Client: Which surface of the terminase small subunit does my minibinder cover?

The target is MTDDTKDMALDSIAIAHSHLCDIYDDLPGMLESAKLAIAAYDRSGRYKDSVAREGLIVVKTALEHLAKHLIAADEPIGTVTEMERPSVTDKQPRLSQRKIEKVKR

The starting binder is SDLLEKIKDILKKVKAIAKSLLAILARMKRKMKDDDDDDDDDDDDEELVDEIIKALKEFIKFVDSLIDKVDELEDKLDD

Predicted structure:
Amino acid sequence: MTDDTKDMALDSIAIAHSHLCDIYDDLPGMLESAKLAIAAYDRSGRYKDSVAREGLIVVKTALEHLAKHLIAADEPIGTVTEMERPSVTDKQPRLSQRKIEKVKR
Amino acid sequence: SDLLEKIKDILKKVKAIAKSLLAILARMKRKMKDDDDDDDDDDDDEELVDEIIKALKEFIKFVDSLIDKVDELEDKLDD
């Protein structure tokens, strides 16, 4: 494994780490929004249309955002995992890449 | 490999917080059912909570999958 390959793997892992830090930073806010929603519901018993529902919508929107970060973290980990699979002996038949190499400047 | 340990630690913390959120949502859903004498008006709120619970369960499964991938990657790098 070359030093350049190690640098690329570290860069990919760092990207995953950044996305996971973003998730970790946002999760407490989601938890608070859920707590506020249940507290609003407890307060009114019929407060299902305004404060509690807005809190739930904030939680749903945040969860969709966090899912995008989780997907973004998964991709570089998968890339590094492919770098660490030397037992696959099948050739990589990328004939289209050979056309690119022929024209490359 | 120190960065992989940090990633795994964050994933475990993310999972723990996500489970706490799931418990809060499950509690809220139980209160909605207890309050429901006229269920047609409350279905939209219960459906929203159910959607979030379902998505959160899938999120937790995805987090578990990533923990497994990081464990596998750490084992390969240690060799």
């Amino acid at each position: 494994m070359t030093d350049d390959t190690k640098d690329m793997a570290l860069d990919s892992i760092a990207i995953a780490h950044s996305h996971l830090c973003d998730i970790y930073d946002d999760l407490p806010g989601m938890l608070e929004s859920a707590k506020l929603a249940i507290a609003a519901y407890d307060r009114s018993g019929r407060y299902k249309d305004s404060v509690a529902r807005e809190g739930l919508i904030v939680v749903k929107t945040a969860l969709e955002h966090l899912a995008k970060h989780l997907i973004a973290a998964d991709e570089p980990i998968g890339t590094v995992t492919e770098m660490e699979r030397p037992s696959v002996t099948d050739k990589q038949p990328r004939l289209s890449q050979r056309k690119i190499e022929k024209v490359k400047r | 490999s120190d960065l992989l340990e940090k990633i795994k630690d964050i994933l475990k913390k993310v999972k723990a917080i996500a489970k706490s959120l799931l418990a809060i949502l499950a509690r809220m859903k139980r209160k909605m059912k207890d309050d429901d004498d006229d269920d047609d008006d409350d279905d939209d709120d219960e459906e929203l909570v159910d959607e979030i619970i379902k998505a959160l369960k899938e999120f937790i499964k995805f987090v578990d999958s990533l923990i497994d991938k990081v464990d596998e990657l750490e084992d390969k790098l240690d060799d």

Consultant: Its two helices cover a long, largely hydrophobic helical face, including target I13, L20, Y24, Y41, L56 and L70, with charged residues alongside. All structures and outcomes here are computed: plausible, but never measured.

Client: What about L11F/F59L? Binder L11 touches target L20, and binder F59 touches target L63, L66, A67 and L70.

Consultant: The pair is predicted to diminish binding sharply. No reliable pose emerges, and neither mutation can be singled out.

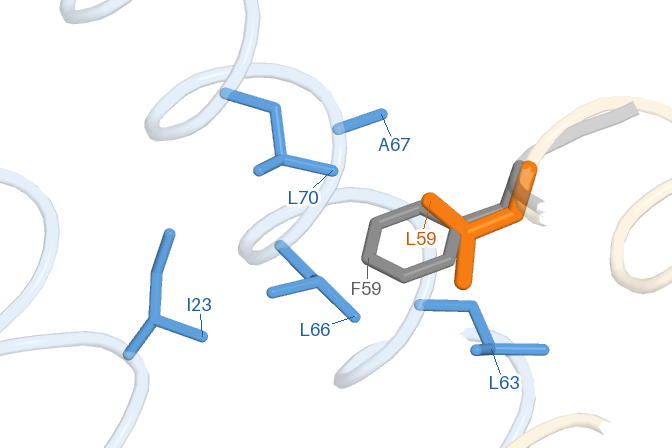
F59L beside target L63, L66, A67 and L70, with the old side chain gray, the new one orange and target residues blue. These views use one predicted model apiece and draw its polar contacts as dashes; the text goes by what most predictions agree on, which may be fewer bonds.

Client: And K31I/F59Y? Binder K31 touches target Y41 and salt-bridges to target D42; F59 sits as before.

Consultant: This is also predicted to diminish binding, with the pose uncertain. Removing the charge or putting a hydroxyl among hydrophobic residues could be responsible.

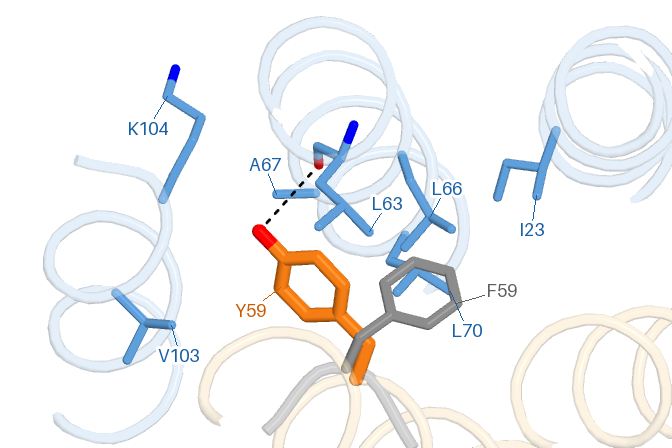
F59Y with target L63, L66, A67 and L70.

Client: M28F? The methionine lies against target I38, Y41 and L56.

Consultant: It is predicted to boost binding, so this design becomes the parent, the basis for further mutations. The phenylalanine meets target I38 and Y41, where a rigid ring probably fits better than a flexible chain.

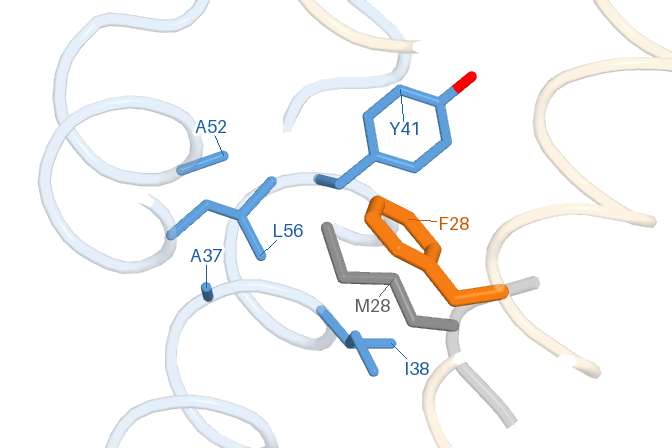
M28F with target I38, Y41 and L56.

Client: L77F, where the leucine contacts target E84?

Consultant: Predicted binding holds level, so the parent stays. The ring reaches target M1 and I13, apparently just trading partners.

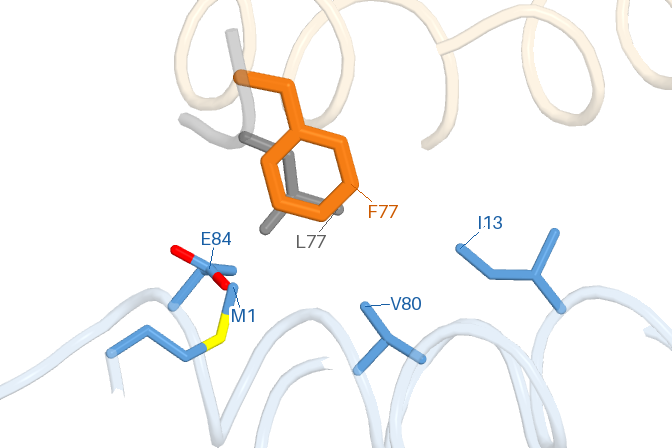
L77F with target M1, I13 and E84.

Client: D42L/L73I? Binder D42 grazes target Y47 and K48, and binder L73 touches target V80.

Consultant: Together they are predicted to boost binding, and both are kept. Binder L42 finds no stable partner, while I73 touches target V80 and T81, and binder K76 hydrogen-bonds to the T81 backbone. A closer fit there may help, though the credit cannot be divided.

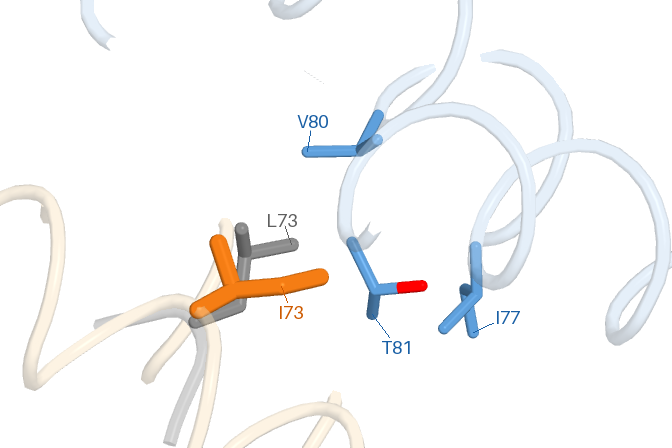
L73I with target I77, V80 and T81.

Client: D45L? That aspartate touches target Y47 and salt-bridges to target R53.

Consultant: The mutation is predicted to boost binding and joins the parent. Leucine nestles against target Y41, A52 and R53, suggesting that nonpolar contact is worth more here than the salt bridge.

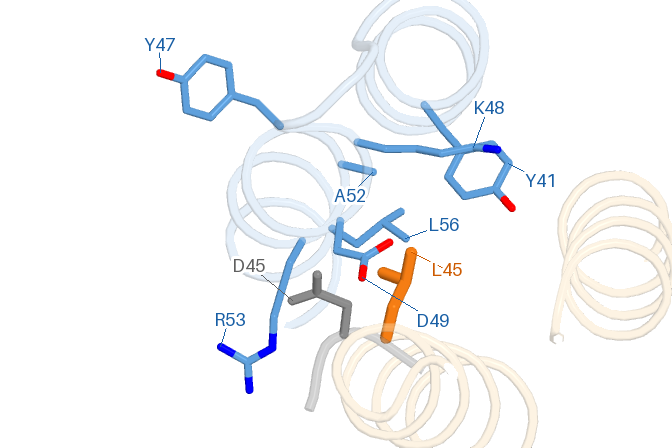
D45L with target Y41, A52 and R53.

Client: I24Q, where the isoleucine meets target K35?

Consultant: Predicted binding barely moves, and the parent stands. Glutamine only brushes target L31, K35 and I38, so this position probably contributes little.

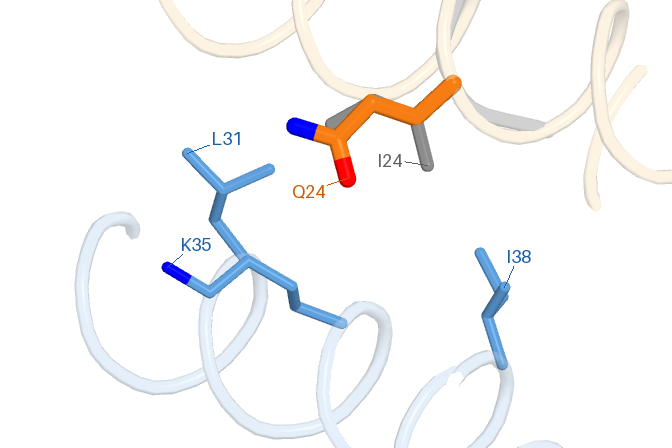
I24Q with target L31, K35 and I38.

Client: I7T/A18T? Binder I7 touches target I13, H17 and L20; binder A18 has no lasting contact.

Consultant: This design is predicted to boost binding and becomes the parent. Binder T7 retains target I13, T18 skims target L27, and binder I10 gains target C21 and Y24. The helix may settle differently, but neither threonine's effect is isolated.

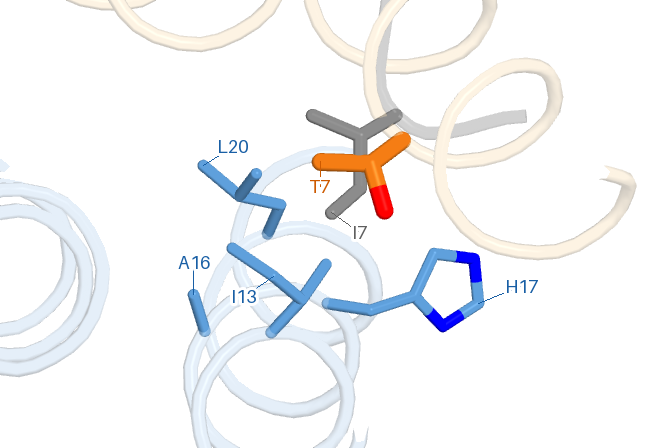
I7T with target I13, H17 and L20.

Client: I24L? The isoleucine now touches target L31 and K35.

Consultant: Binding is expected to stay similar, so it is not adopted. Leucine reaches target A34, K35 and I38; as with glutamine, the position seems tolerant.

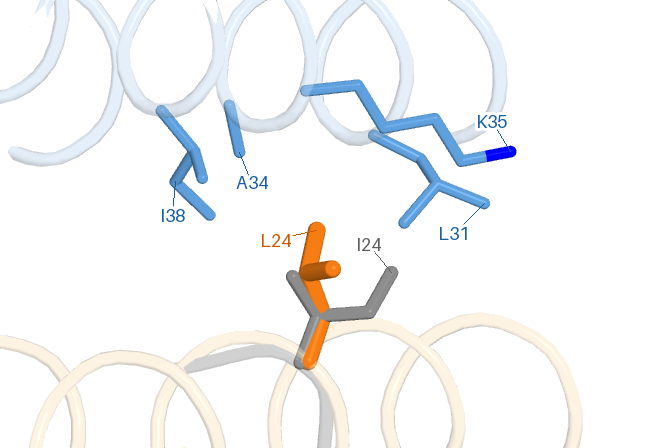
I24L with target L31, A34, K35 and I38.

Client: I10K/L21I? Binder I10 touches target L20, C21 and Y24, and binder L21 touches target L31.

Consultant: The prediction is essentially unchanged, as is the parent. Lysine keeps the same neighbours, perhaps through its nonpolar stem, and binder I21 adds target M30 without evident benefit.

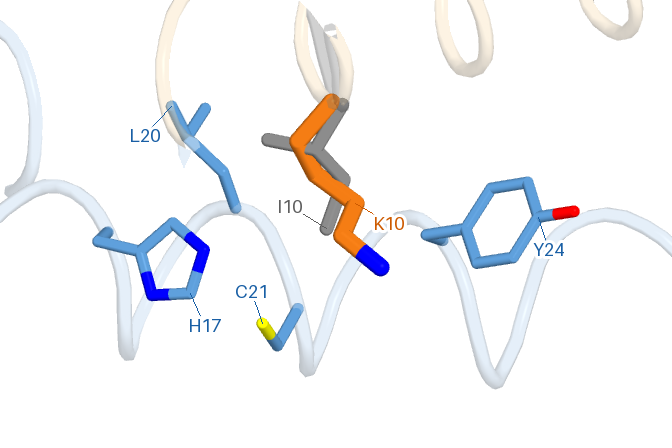
I10K with target L20, C21 and Y24.

Client: V63W/L66Y? Both binder residues contact target L70, and L66 also meets target D74 and I77.

Consultant: They are predicted to diminish binding greatly. The tryptophan adds target I23, while the tyrosine touches target L20, A73 and D74. Contacts elsewhere disappear, including binder F28's with target L56, so the combined bulk may displace the helices.

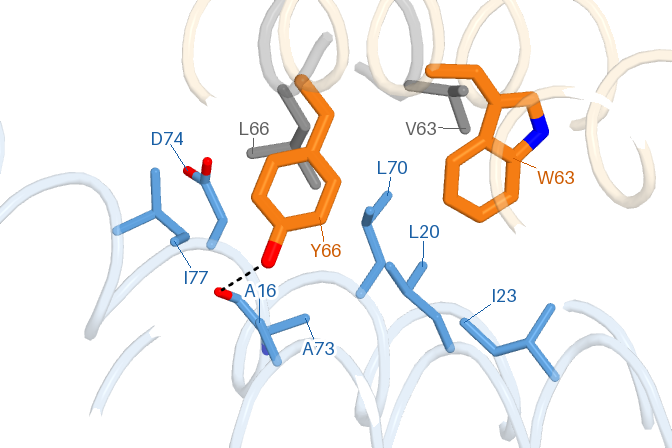
V63W/L66Y with target L20, I23, L70, A73 and D74.

Client: L77F on this parent, where the leucine touches target M1?

Consultant: It is predicted to be neutral and is left out. The ring spreads across target M1, K6, A9 and L10, but binder L66 loses target I77, possibly offsetting that.

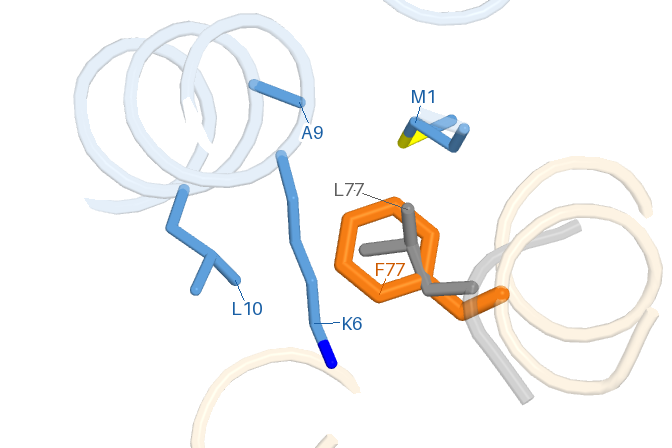
L77F with target M1, K6, A9 and L10.

Client: V14I? The valine sits against target I23, Y24 and L27.

Consultant: Modelled binding is about the same, so valine stays. Isoleucine also reaches target L20; the site seems to accept the extra carbon without rewarding it.

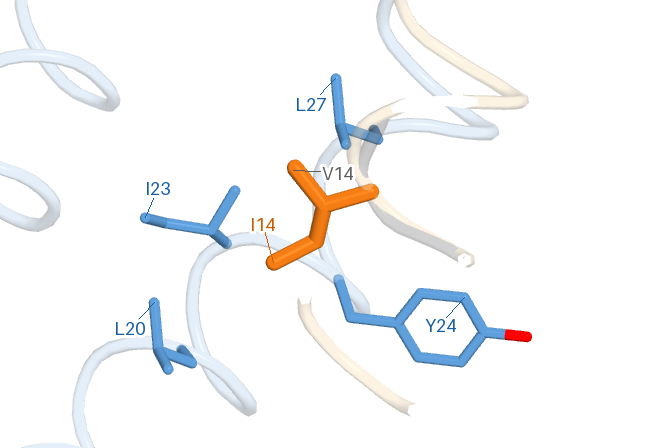
V14I with target L20, I23, Y24 and L27.

Client: D35E/L77F? Binder D35 hydrogen-bonds to target Y41, and L77 touches target M1.

Consultant: No real change is predicted, and neither is kept. Glutamate preserves the hydrogen bond, so either acid appears to serve, and the ring again covers target M1, K6, A9 and L10.

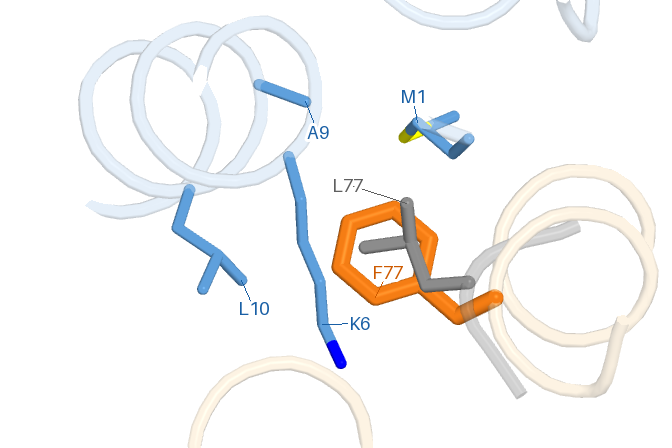
L77F with target M1, K6, A9 and L10.

Client: I10K alone, replacing the isoleucine against target L20, C21 and Y24?

Consultant: Predicted binding stays level, and the parent remains. Those contacts all survive, consistent with lysine's stem standing in for isoleucine.

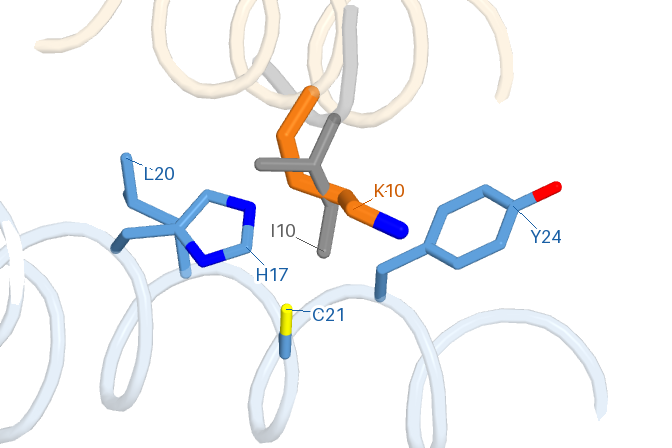
I10K with target L20, C21 and Y24.

Client: T7E/F59Y? Binder T7 touches target I13, and F59 lies among target I23, L63, L66, A67 and L70.

Consultant: This is predicted to diminish binding severely, despite new hydrogen bonds from the glutamate to target H17 and from the tyrosine to the backbone of target L63. Binder L66 loses target L70 and I77. Burying polar groups may cost more than those bonds repay, though either mutation could be responsible.

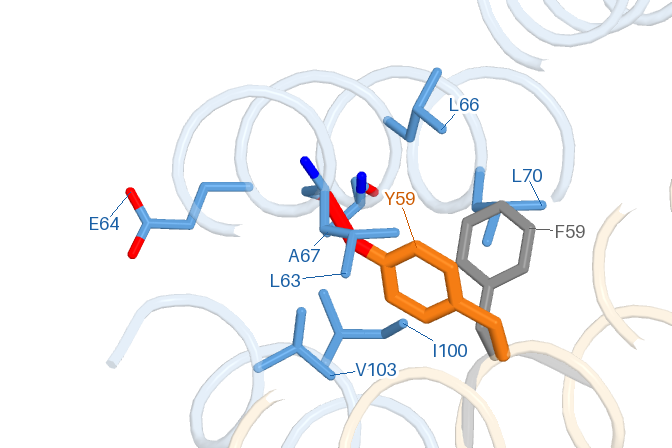
F59Y with target L63, L66, A67 and L70.

Client: D41G? That aspartate sits near the like charge of target D49.

Consultant: It leaves predicted binding much as it was and is not retained. Glycine hardly contacts target D49; any repulsion it removes is probably minor.

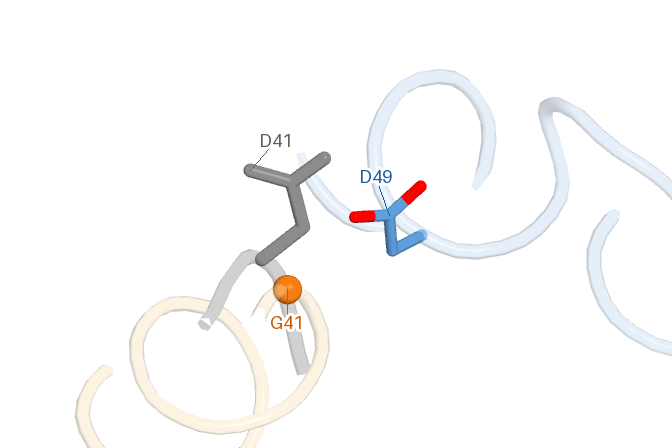
D41G with target D49.

Client: M32L/L77F? Binder M32 touches target Y41, and L77 touches target M1.

Consultant: The predicted effect is negligible, so the parent stands. Binder L32 keeps target Y41, apparently an equivalent contact, while the ring only grazes target K6 and V80.

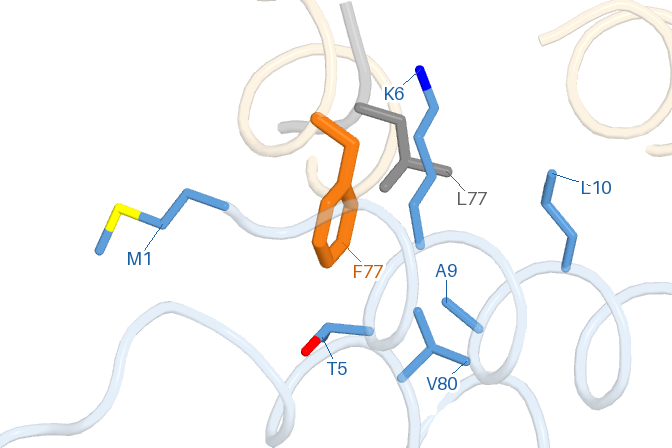
L77F with target M1, K6 and V80.

Client: Which design comes out best?

Consultant: The one carrying I7T/A18T/M28F/D42L/D45L/L73I, which has a confidently modelled interface and is predicted to bind far better than the start.

Its sequence is SDLLEKTKDILKKVKAITKSLLAILARFKRKMKDDDDDDDDLDDLEELVDEIIKALKEFIKFVDSLIDKVDEIEDKLDD

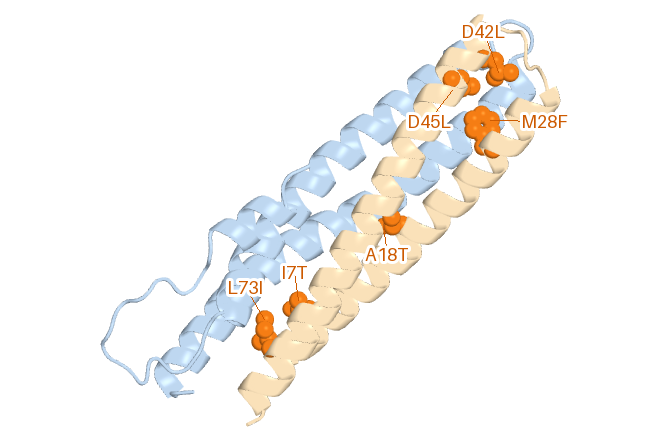
The final complex, with the target pale blue, the binder pale orange and side chains that differ from the start as orange spheres.

Client: So what does this target want?

Consultant: The predictions favor hydrophobic coverage around target Y41, with phenylalanine at binder position 28 and leucine at 45, each supported by a single mutation. They also favor T7 with T18, and L42 with I73, known only as pairs. Binder K31, E51 and K69 supply salt bridges to target D42, K60 and D74, while an acid at 35 hydrogen-bonds to target Y41.

Binder F59, F62, V63 and L66 form a nonpolar patch around target L70 that looks best preserved. Every design replacing F59, or enlarging 63 and 66 together, is predicted to diminish binding, although all involve paired mutations. Binder positions 10, 14, 24 and 77 tolerate the substitutions tried without predicted gain. Avoid crowding that patch or burying polar groups in it, and do not assume that extra contacts mean a better design.